User: The target is a bacterial ParE-like toxin domain-containing protein: MKHYTSSDFWELYWKLPIEIRELADKNYELLKENPRHPSIRLKRIEELWSARVGQNYRVIGIDAPDGIQWIWIGSHADYDKFIA

The starting nanobody is: QVQLVESGGGLVQPGGSLRLSCAASGFRFWLSVMNWVRQPPGKGLEWVSGIRLTDAETTYADSVEGRFTIIRDNDKKMVYLQMTSLKTEDTAVYYCAKDKKLTDYITRDPSGLVSEGQGTQVTVSS

The two are predicted to dock like this:
């Protein structure tokens, strides 16, 4: 499974607090090593992929031919608002 | 249900400017690629511009590049088209549209889009 990131993802990423960016980087490495790592909580919701970045942040991806393209990162509150 | 409401059209002279607005509801707006398409008098739909989640991912038809700017406001669920240096060939009904499928790129093809609004008329004439 391959992982990709969009330009939109990076724009959102750079607006996050530094500690959250560092946690996202760590979680990305964990995801590449073990997609089922308990801290990641990788799951599918309809046509979307979702994963956690700590307790209070989430990422959203969409299907790519050979993996997932990550298109969004933000607070859990914003995620709940957009997914609902 | 998908609702897209266009406004901001009008009569303007060549070289003029207009800003079109699109209010969106009834779908996951922030996940959707948003587009402007237009229908010139007596012709079919032609794709004008598209925008992904942020301003970093925009694209334009060759005929409007450098003159038009697409903008989105996810908090207000609004899409805008800032038009400058208008030409008589820009005369058309302009529609806001979303992709039928969730995609990670701008398709540039009206046949893959949903345009549910009445559109807004832009007339460029001297």
């Amino acid at each position: 499974m391959k992982h990709y990131t969009s330009s939109d993802f990076w724009e959102l990423y750079w607006k996050l607090p530094i500690e959250i960016r560092e946690l996202a980087d760590k979680n990305y490495e964990l995801l590449k090593e073990n997609p089922r790592h308990p801290s990641i909580r990788l799951k599918r919701i309809e046509e979307l992929w979702s994963a956690r970045v700590g307790q209070n942040y989430r990422v959203i991806g969409i299907d790519a031919p050979d993996g997932i393209q990550w298109i969004w990162i933000g607070s859990h509150a914003d995620y709940d608002k957009f997914i609902a | 249900q998908v609702q897209l409401v266009e406004s901001g059209g009008g009569l303007v002279q060549p070289g003029g400017s207009l800003r079109l607005s699109c209010a969106a509801s009834g779908f996951r707006f922030w996940l959707s690629v948003m587009n402007w398409v237009r229908q010139p008098p007596g012709k079919g739909l032609e794709w004008v511009s598209g925008i992904r989640l942020t301003d970093a991912e925009t694209t334009y038809a060759d005929s409007v590049e450098g003159r038009f700017t697409i903008i989105r406001d996810n908090d207000k669920k609004m899409v805008y088209l800032q038009m400058t240096s208008l030409k008589t060939e820009d005369t058309a009904v302009y529609y806001c549209a979303k992709d039928k499928k969730l995609t990670d790129y701008i398709t540039r093809d009206p046949s893959g889009l949903v345009s549910e609004g009445q559109g807004t008329q832009v007339t460029v004439s001297s």

Where do they meet?

Expert: Numbering each chain sequentially, without an antibody scheme, the target offers a hydrophobic surface of Leu48, Ile60, Ile62, Ile71, Trp72 and Phe82, with acidic Asp8, Glu11, Glu46 and Glu47 alongside. All structures and outcomes here are computed predictions, untested by experiment.

User: Binder Trp30 packs against target Ile60, Trp72 and Phe82, and binder Arg52 salt-bridges target Asp8. Any binding benefit from Trp30 to Pro with Arg52 to Ser?

Expert: Yes, a predicted benefit, making this the running best. Pro30 touches only Phe82, Ser52 hydrogen-bonds to Asp8, and binder Arg28 and Leu31 now reach Phe82. Less bulk may let the loop settle closer, though neither edit is isolated.

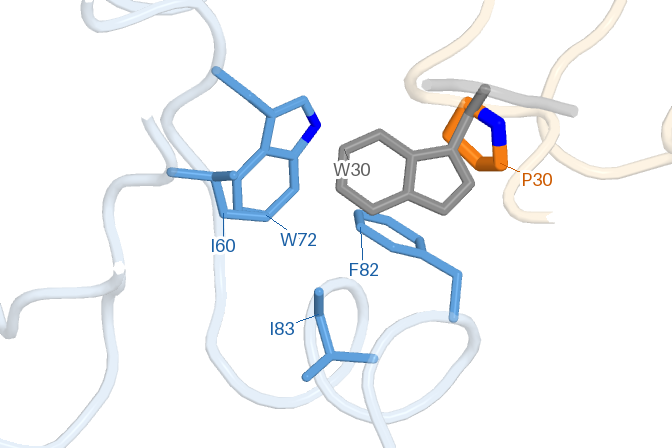
Trp30 to Pro, old side chain gray and new orange, with target Ile60, Trp72 and Phe82 in blue. Only one of the repeated predictions is pictured each time, with dashes for its possible hydrogen bonds; the description keeps to bonds found in a majority of the models.

User: Is the interaction likely to be reinforced by Ser52 to Lys, where serine hydrogen-bonds to target Asp8?

Expert: No, likely left as is, so serine stays. Lysine salt-bridges Asp8 and hydrogen-bonds to target Ser7, gains perhaps offset by immobilizing a flexible chain.

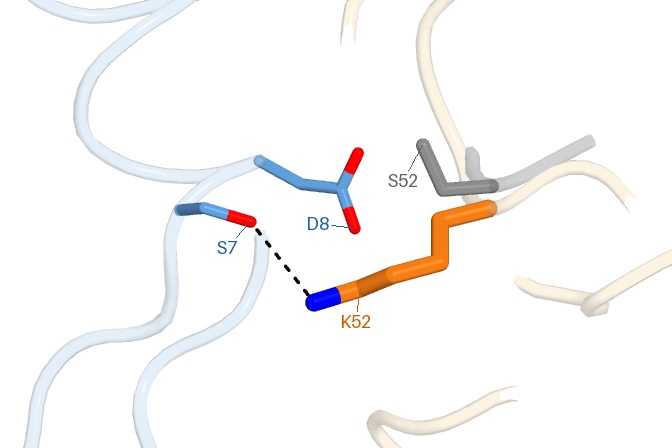
Ser52 to Lys beside target Ser7 and Asp8.

User: Binder Ala56 touches target Glu11, and binder Asp104 hydrogen-bonds to target Gln69. Briefly: Ala56 to Gly plus Asp104 to Ile, and binding?

Expert: No appreciable predicted effect, so neither is kept. The Gly56 backbone bonds to Glu11, while Ile104 trades its hydrogen bond for packing against target Gln69 and Ile71. Gains and losses may cancel.

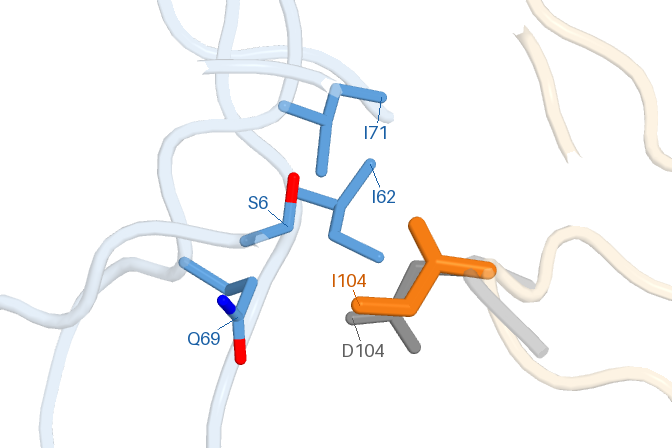
Asp104 to Ile near target Gln69 and Ile71.

User: Binder Arg28 salt-bridges target Glu46 and hydrogen-bonds to the target backbone at Phe82 and Ile83. Any benefit from Arg28 to Tyr, with Ala56 to Tyr beside target Glu11?

Expert: None. It's a large predicted liability. No reliable pose emerges, so new contacts cannot be assigned.

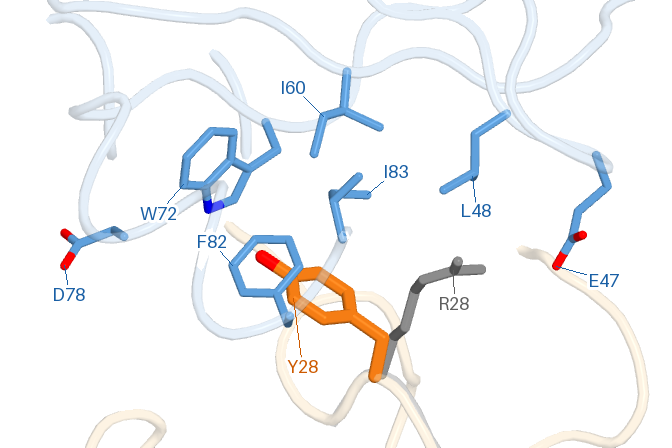
Arg28 to Tyr, overlaid on the earlier pose, near target Leu48, Phe82 and Ile83.

User: Binder Thr54 hydrogen-bonds to target Asp8 through both backbone and side chain. Would Thr54 to His with Arg28 to Trp reinforce the interaction?

Expert: No, likely undermined severely, with no dependable placement. Losing polar contacts in two loops could explain it.

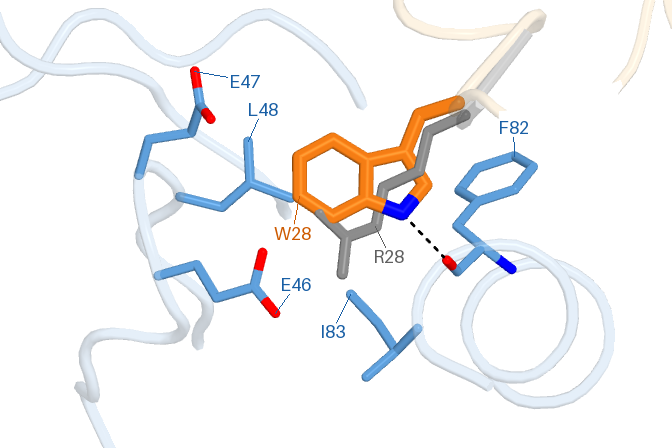
Arg28 to Trp with target Glu46, Phe82 and Ile83.

User: Binder Leu53 rests against target Asp8 and Ile71. Briefly: Leu53 to Met plus Arg28 to Val?

Expert: Predicted binding is greatly impaired, and the pose is uncertain. Valine lacks arginine's reach and charge, a plausible cause.

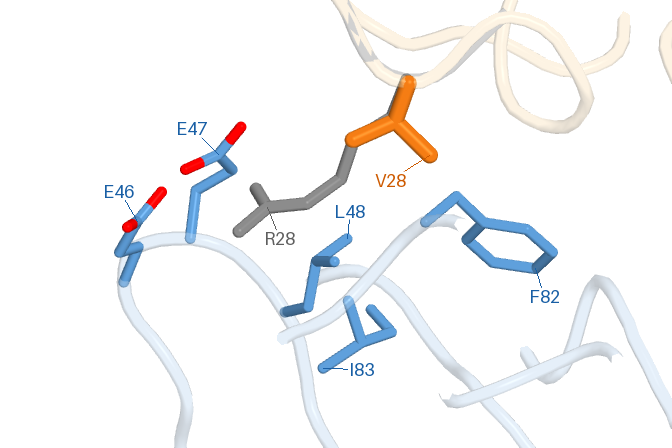
Arg28 to Val, overlaid on the earlier pose, near target Glu46 and Phe82.

User: Any benefit from Arg28 to Met and Thr54 to Asn, changing the partners of target Glu46 and Asp8?

Expert: None. The predicted loss is large, again without a trustworthy pose. Methionine is long but neutral, hinting that reach is insufficient, though Asn54 may contribute.

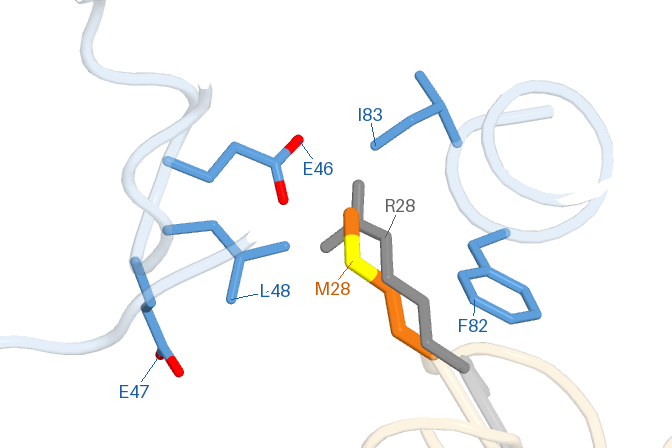
Arg28 to Met with target Glu46, Glu47 and Phe82.

User: Would Arg28 to Phe and Asp104 to Asn, at the contacts with target Glu46 and Gln69, reinforce the interaction?

Expert: No, likely undermined. The nanobody sits differently, with Phe28 against target Asp8, Leu12, Ile71 and Trp72, and Asn104 bonding to target Glu47. The original polar contacts may help set its orientation.

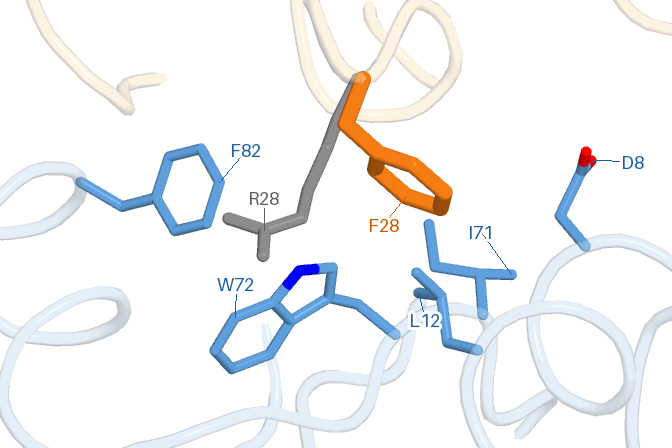
Arg28 to Phe, with the old binder overlaid on the new pose, near target Leu12, Ile71 and Trp72.

User: Binder Leu31 nestles among target Leu48, Ile60, Trp72 and Phe82. What does Leu31 to Phe do, with Leu53 to Arg beside target Ile71?

Expert: It impairs predicted binding. Phe31 keeps those partners and Arg53 salt-bridges target Asp8, but binder Arg28 and Leu102 lose Leu48. The larger side chains may disturb the fit.

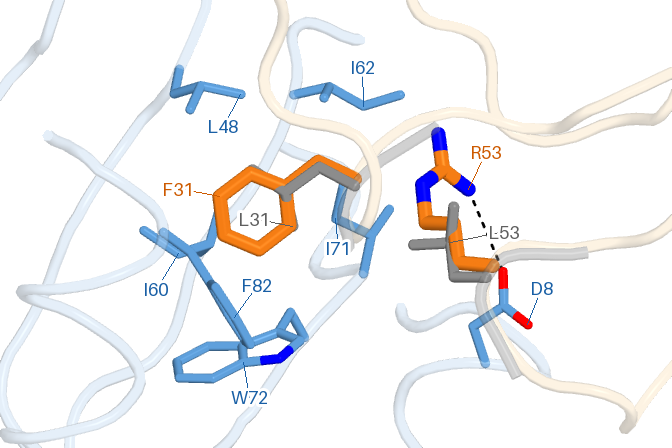
Leu31 to Phe and Leu53 to Arg among target Asp8, Leu48, Ile71 and Trp72.

User: Binder Leu53 and Thr54 both make backbone hydrogen bonds to target Asp8. Any benefit from Leu53 to Ile with Thr54 to Val?

Expert: None. This pair is a predicted liability. Ile53 retains leucine's contacts, while Val54 loses both bonds to Asp8 and its contact with target Glu11. The loop may sit less snugly in this candidate.

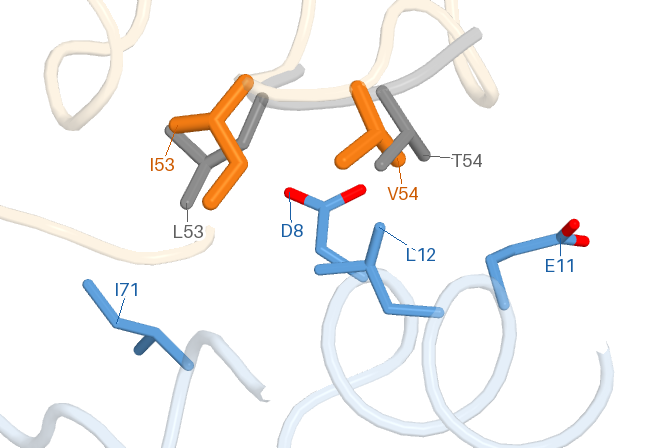
Leu53 to Ile and Thr54 to Val beside target Asp8, Glu11, Leu12 and Ile71.

User: Is Leu53 to Lys alone, against target Asp8 and Ile71, likely to reinforce the interaction?

Expert: No, likely to undermine it. Lysine adds a salt bridge to Asp8 and a bond to the Ile71 backbone, yet binder Thr54 loses its backbone bond to Asp8. Partly burying a charge may cost more than it returns.

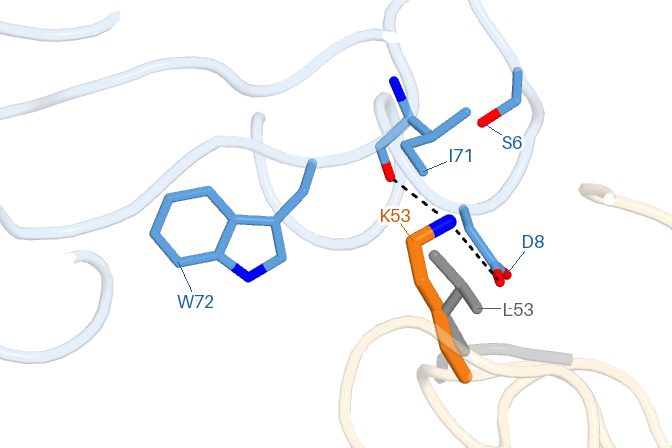
Leu53 to Lys near target Asp8, Ile71 and Trp72.

User: Briefly: Ser52 to Asn, at the hydrogen bond to target Asp8?

Expert: It impairs modelled binding. Asparagine keeps the bond, but binder Glu57 comes close to Asp8, suggesting charge repulsion.

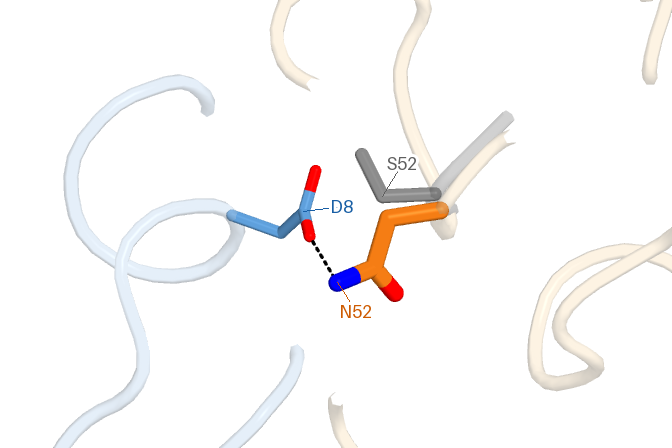
Ser52 to Asn beside target Asp8.

User: Binder Asp104 touches and hydrogen-bonds to target Gln69. Any benefit from Asp104 to Ala?

Expert: Yes, a predicted benefit, giving a new running best. Alanine still touches Gln69 without the bond. The contacts don't explain the gain, though shedding a charge near hydrophobic surface might help.

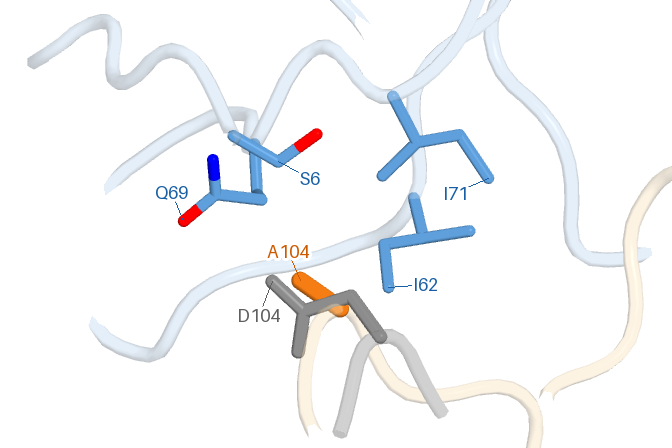
Asp104 to Ala near target Ile62, Gln69 and Ile71.

User: Binder Arg28 now pairs with target Glu46 and Glu47, while binder Thr103 grazes target Ile62. Would Arg28 to Phe with Thr103 to Gly reinforce the interaction?

Expert: No, likely undermined badly. Phe28 lies against target Leu12 and Trp72, Gly103 only brushes target Glu47 and Leu48, and binder Leu53 loses its backbone bond. The missing salt bridges probably contribute.

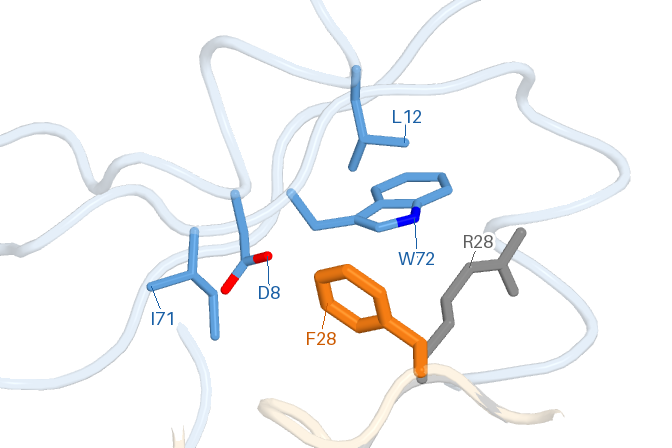
Arg28 to Phe, with the old binder overlaid on the new pose, near target Leu12 and Trp72.

User: Binder Thr54 contacts target Asp8, Glu11 and Leu12, while binder Asp55 has no stable partner. Briefly: Thr54 to Val plus Asp55 to Ser?

Expert: Predicted binding improves, and both join the running best. This time Val54 keeps the backbone bond and all three neighbours, while Ser55 skims Asp8. Removing a negative charge near Asp8 may help, but the edits aren't separated.

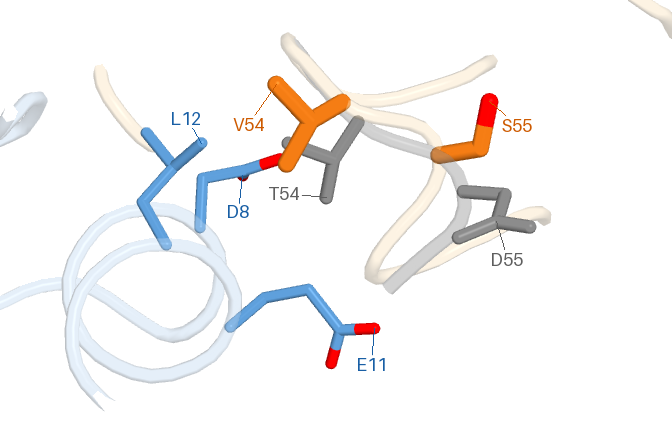
Thr54 to Val and Asp55 to Ser beside target Asp8, Glu11 and Leu12.

User: Binder Leu53 meets target Asp8 and Ile71, and binder Leu102 meets target Glu47 and Ile62. Any benefit from Leu53 to Ile with Leu102 to Tyr?

Expert: Yes, a predicted benefit, and both are carried forward. Ile53 additionally reaches target Trp72, and Tyr102 target Leu48, which binder Arg28 releases. Broader packing may explain the joint gain.

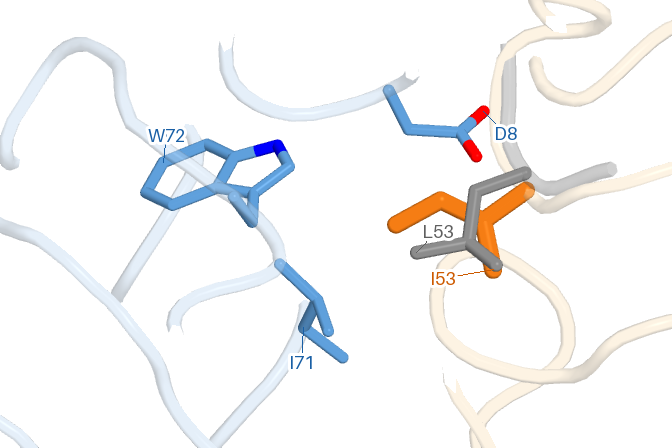
Leu53 to Ile among target Asp8, Ile71 and Trp72.

User: Binder Pro30 touches target Phe82, and binder Ile53 lies against target Ile71 and Trp72. Would Pro30 to Val with Ile53 to His reinforce the interaction?

Expert: No, likely undermined. Those contacts persist, and His53 adds a bond to the Ile71 backbone, so contacts don't explain it. Lost loop rigidity or a partly buried polar ring might.

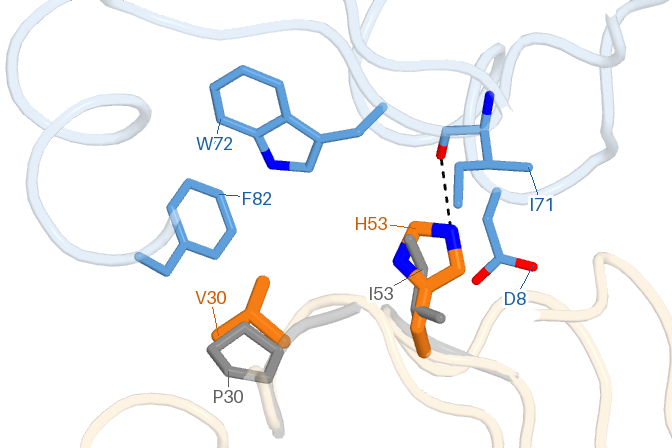
Pro30 to Val and Ile53 to His near target Ile71, Trp72 and Phe82.

User: Binder Arg28 holds target Glu46 and the Phe82 and Ile83 backbone, while binder Ile53 bonds to target Asp8. Briefly: Arg28 to Lys plus Ile53 to Trp?

Expert: Predicted binding falls sharply, and the pose shifts. Lys28 keeps the salt bridge but loses the backbone bonds, and Trp53 leaves Asp8, lying against target Ile71, Trp72 and Phe82. Lysine's more limited hydrogen bonding or tryptophan's bulk could be responsible.

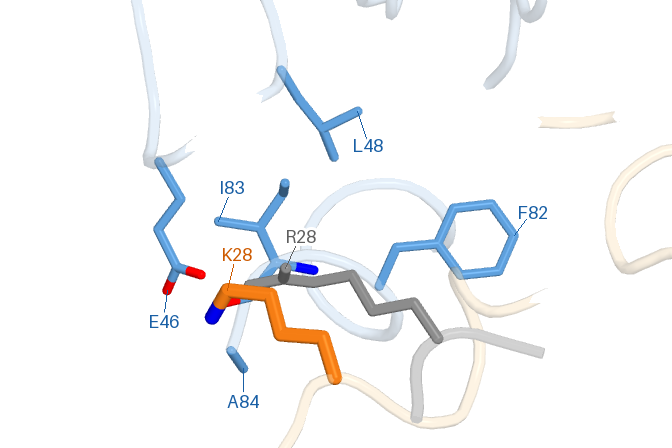
Arg28 to Lys near target Glu46, Phe82 and Ile83.

User: Which candidate is best overall?

Expert: The one carrying Pro30, Ser52, Ile53, Val54, Ser55, Tyr102 and Ala104, predicted to bind far better than the start: QVQLVESGGGLVQPGGSLRLSCAASGFRFPLSVMNWVRQPPGKGLEWVSGISIVSAETTYADSVEGRFTIIRDNDKKMVYLQMTSLKTEDTAVYYCAKDKKYTAYITRDPSGLVSEGQGTQVTVSS

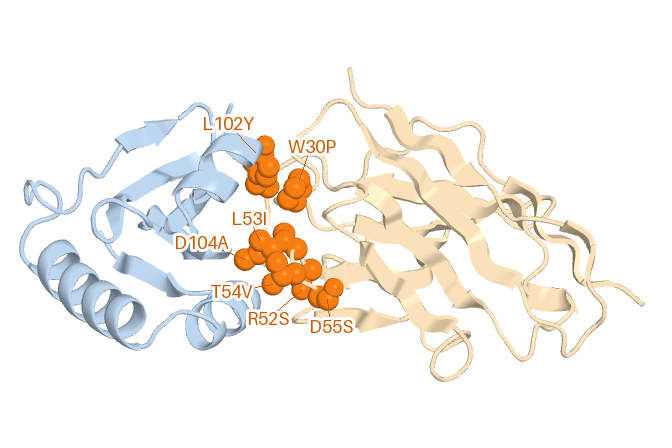
The final complex, target pale blue and binder pale orange, with side chains that differ from the start as orange spheres.

User: What does this target want from a binder?

Expert: The predictions favor arginine at binder position 28, linking target Glu46 with the backbone of target Phe82 and Ile83. Every candidate replacing it fares worse, though each carries a second edit.

They also favor compact hydrophobic side chains, with binder Pro30 and Leu31 around target Phe82, and binder Ile53 against target Ile71 and Trp72. Target Asp8 is held by binder Ser52 and the backbone of Ile53 and Val54, with neutral Ser55 nearby. Context matters, since Ile53 and Val54 lose as a pair in an earlier background. Binder Tyr102 covers target Glu47, Leu48 and Ile62, and small, uncharged Ala104 suits target Gln69.

The predictions argue against charged or bulky residues at binder position 53, acids crowding target Asp8, and adding salt bridges at the expense of packing and backbone hydrogen bonds.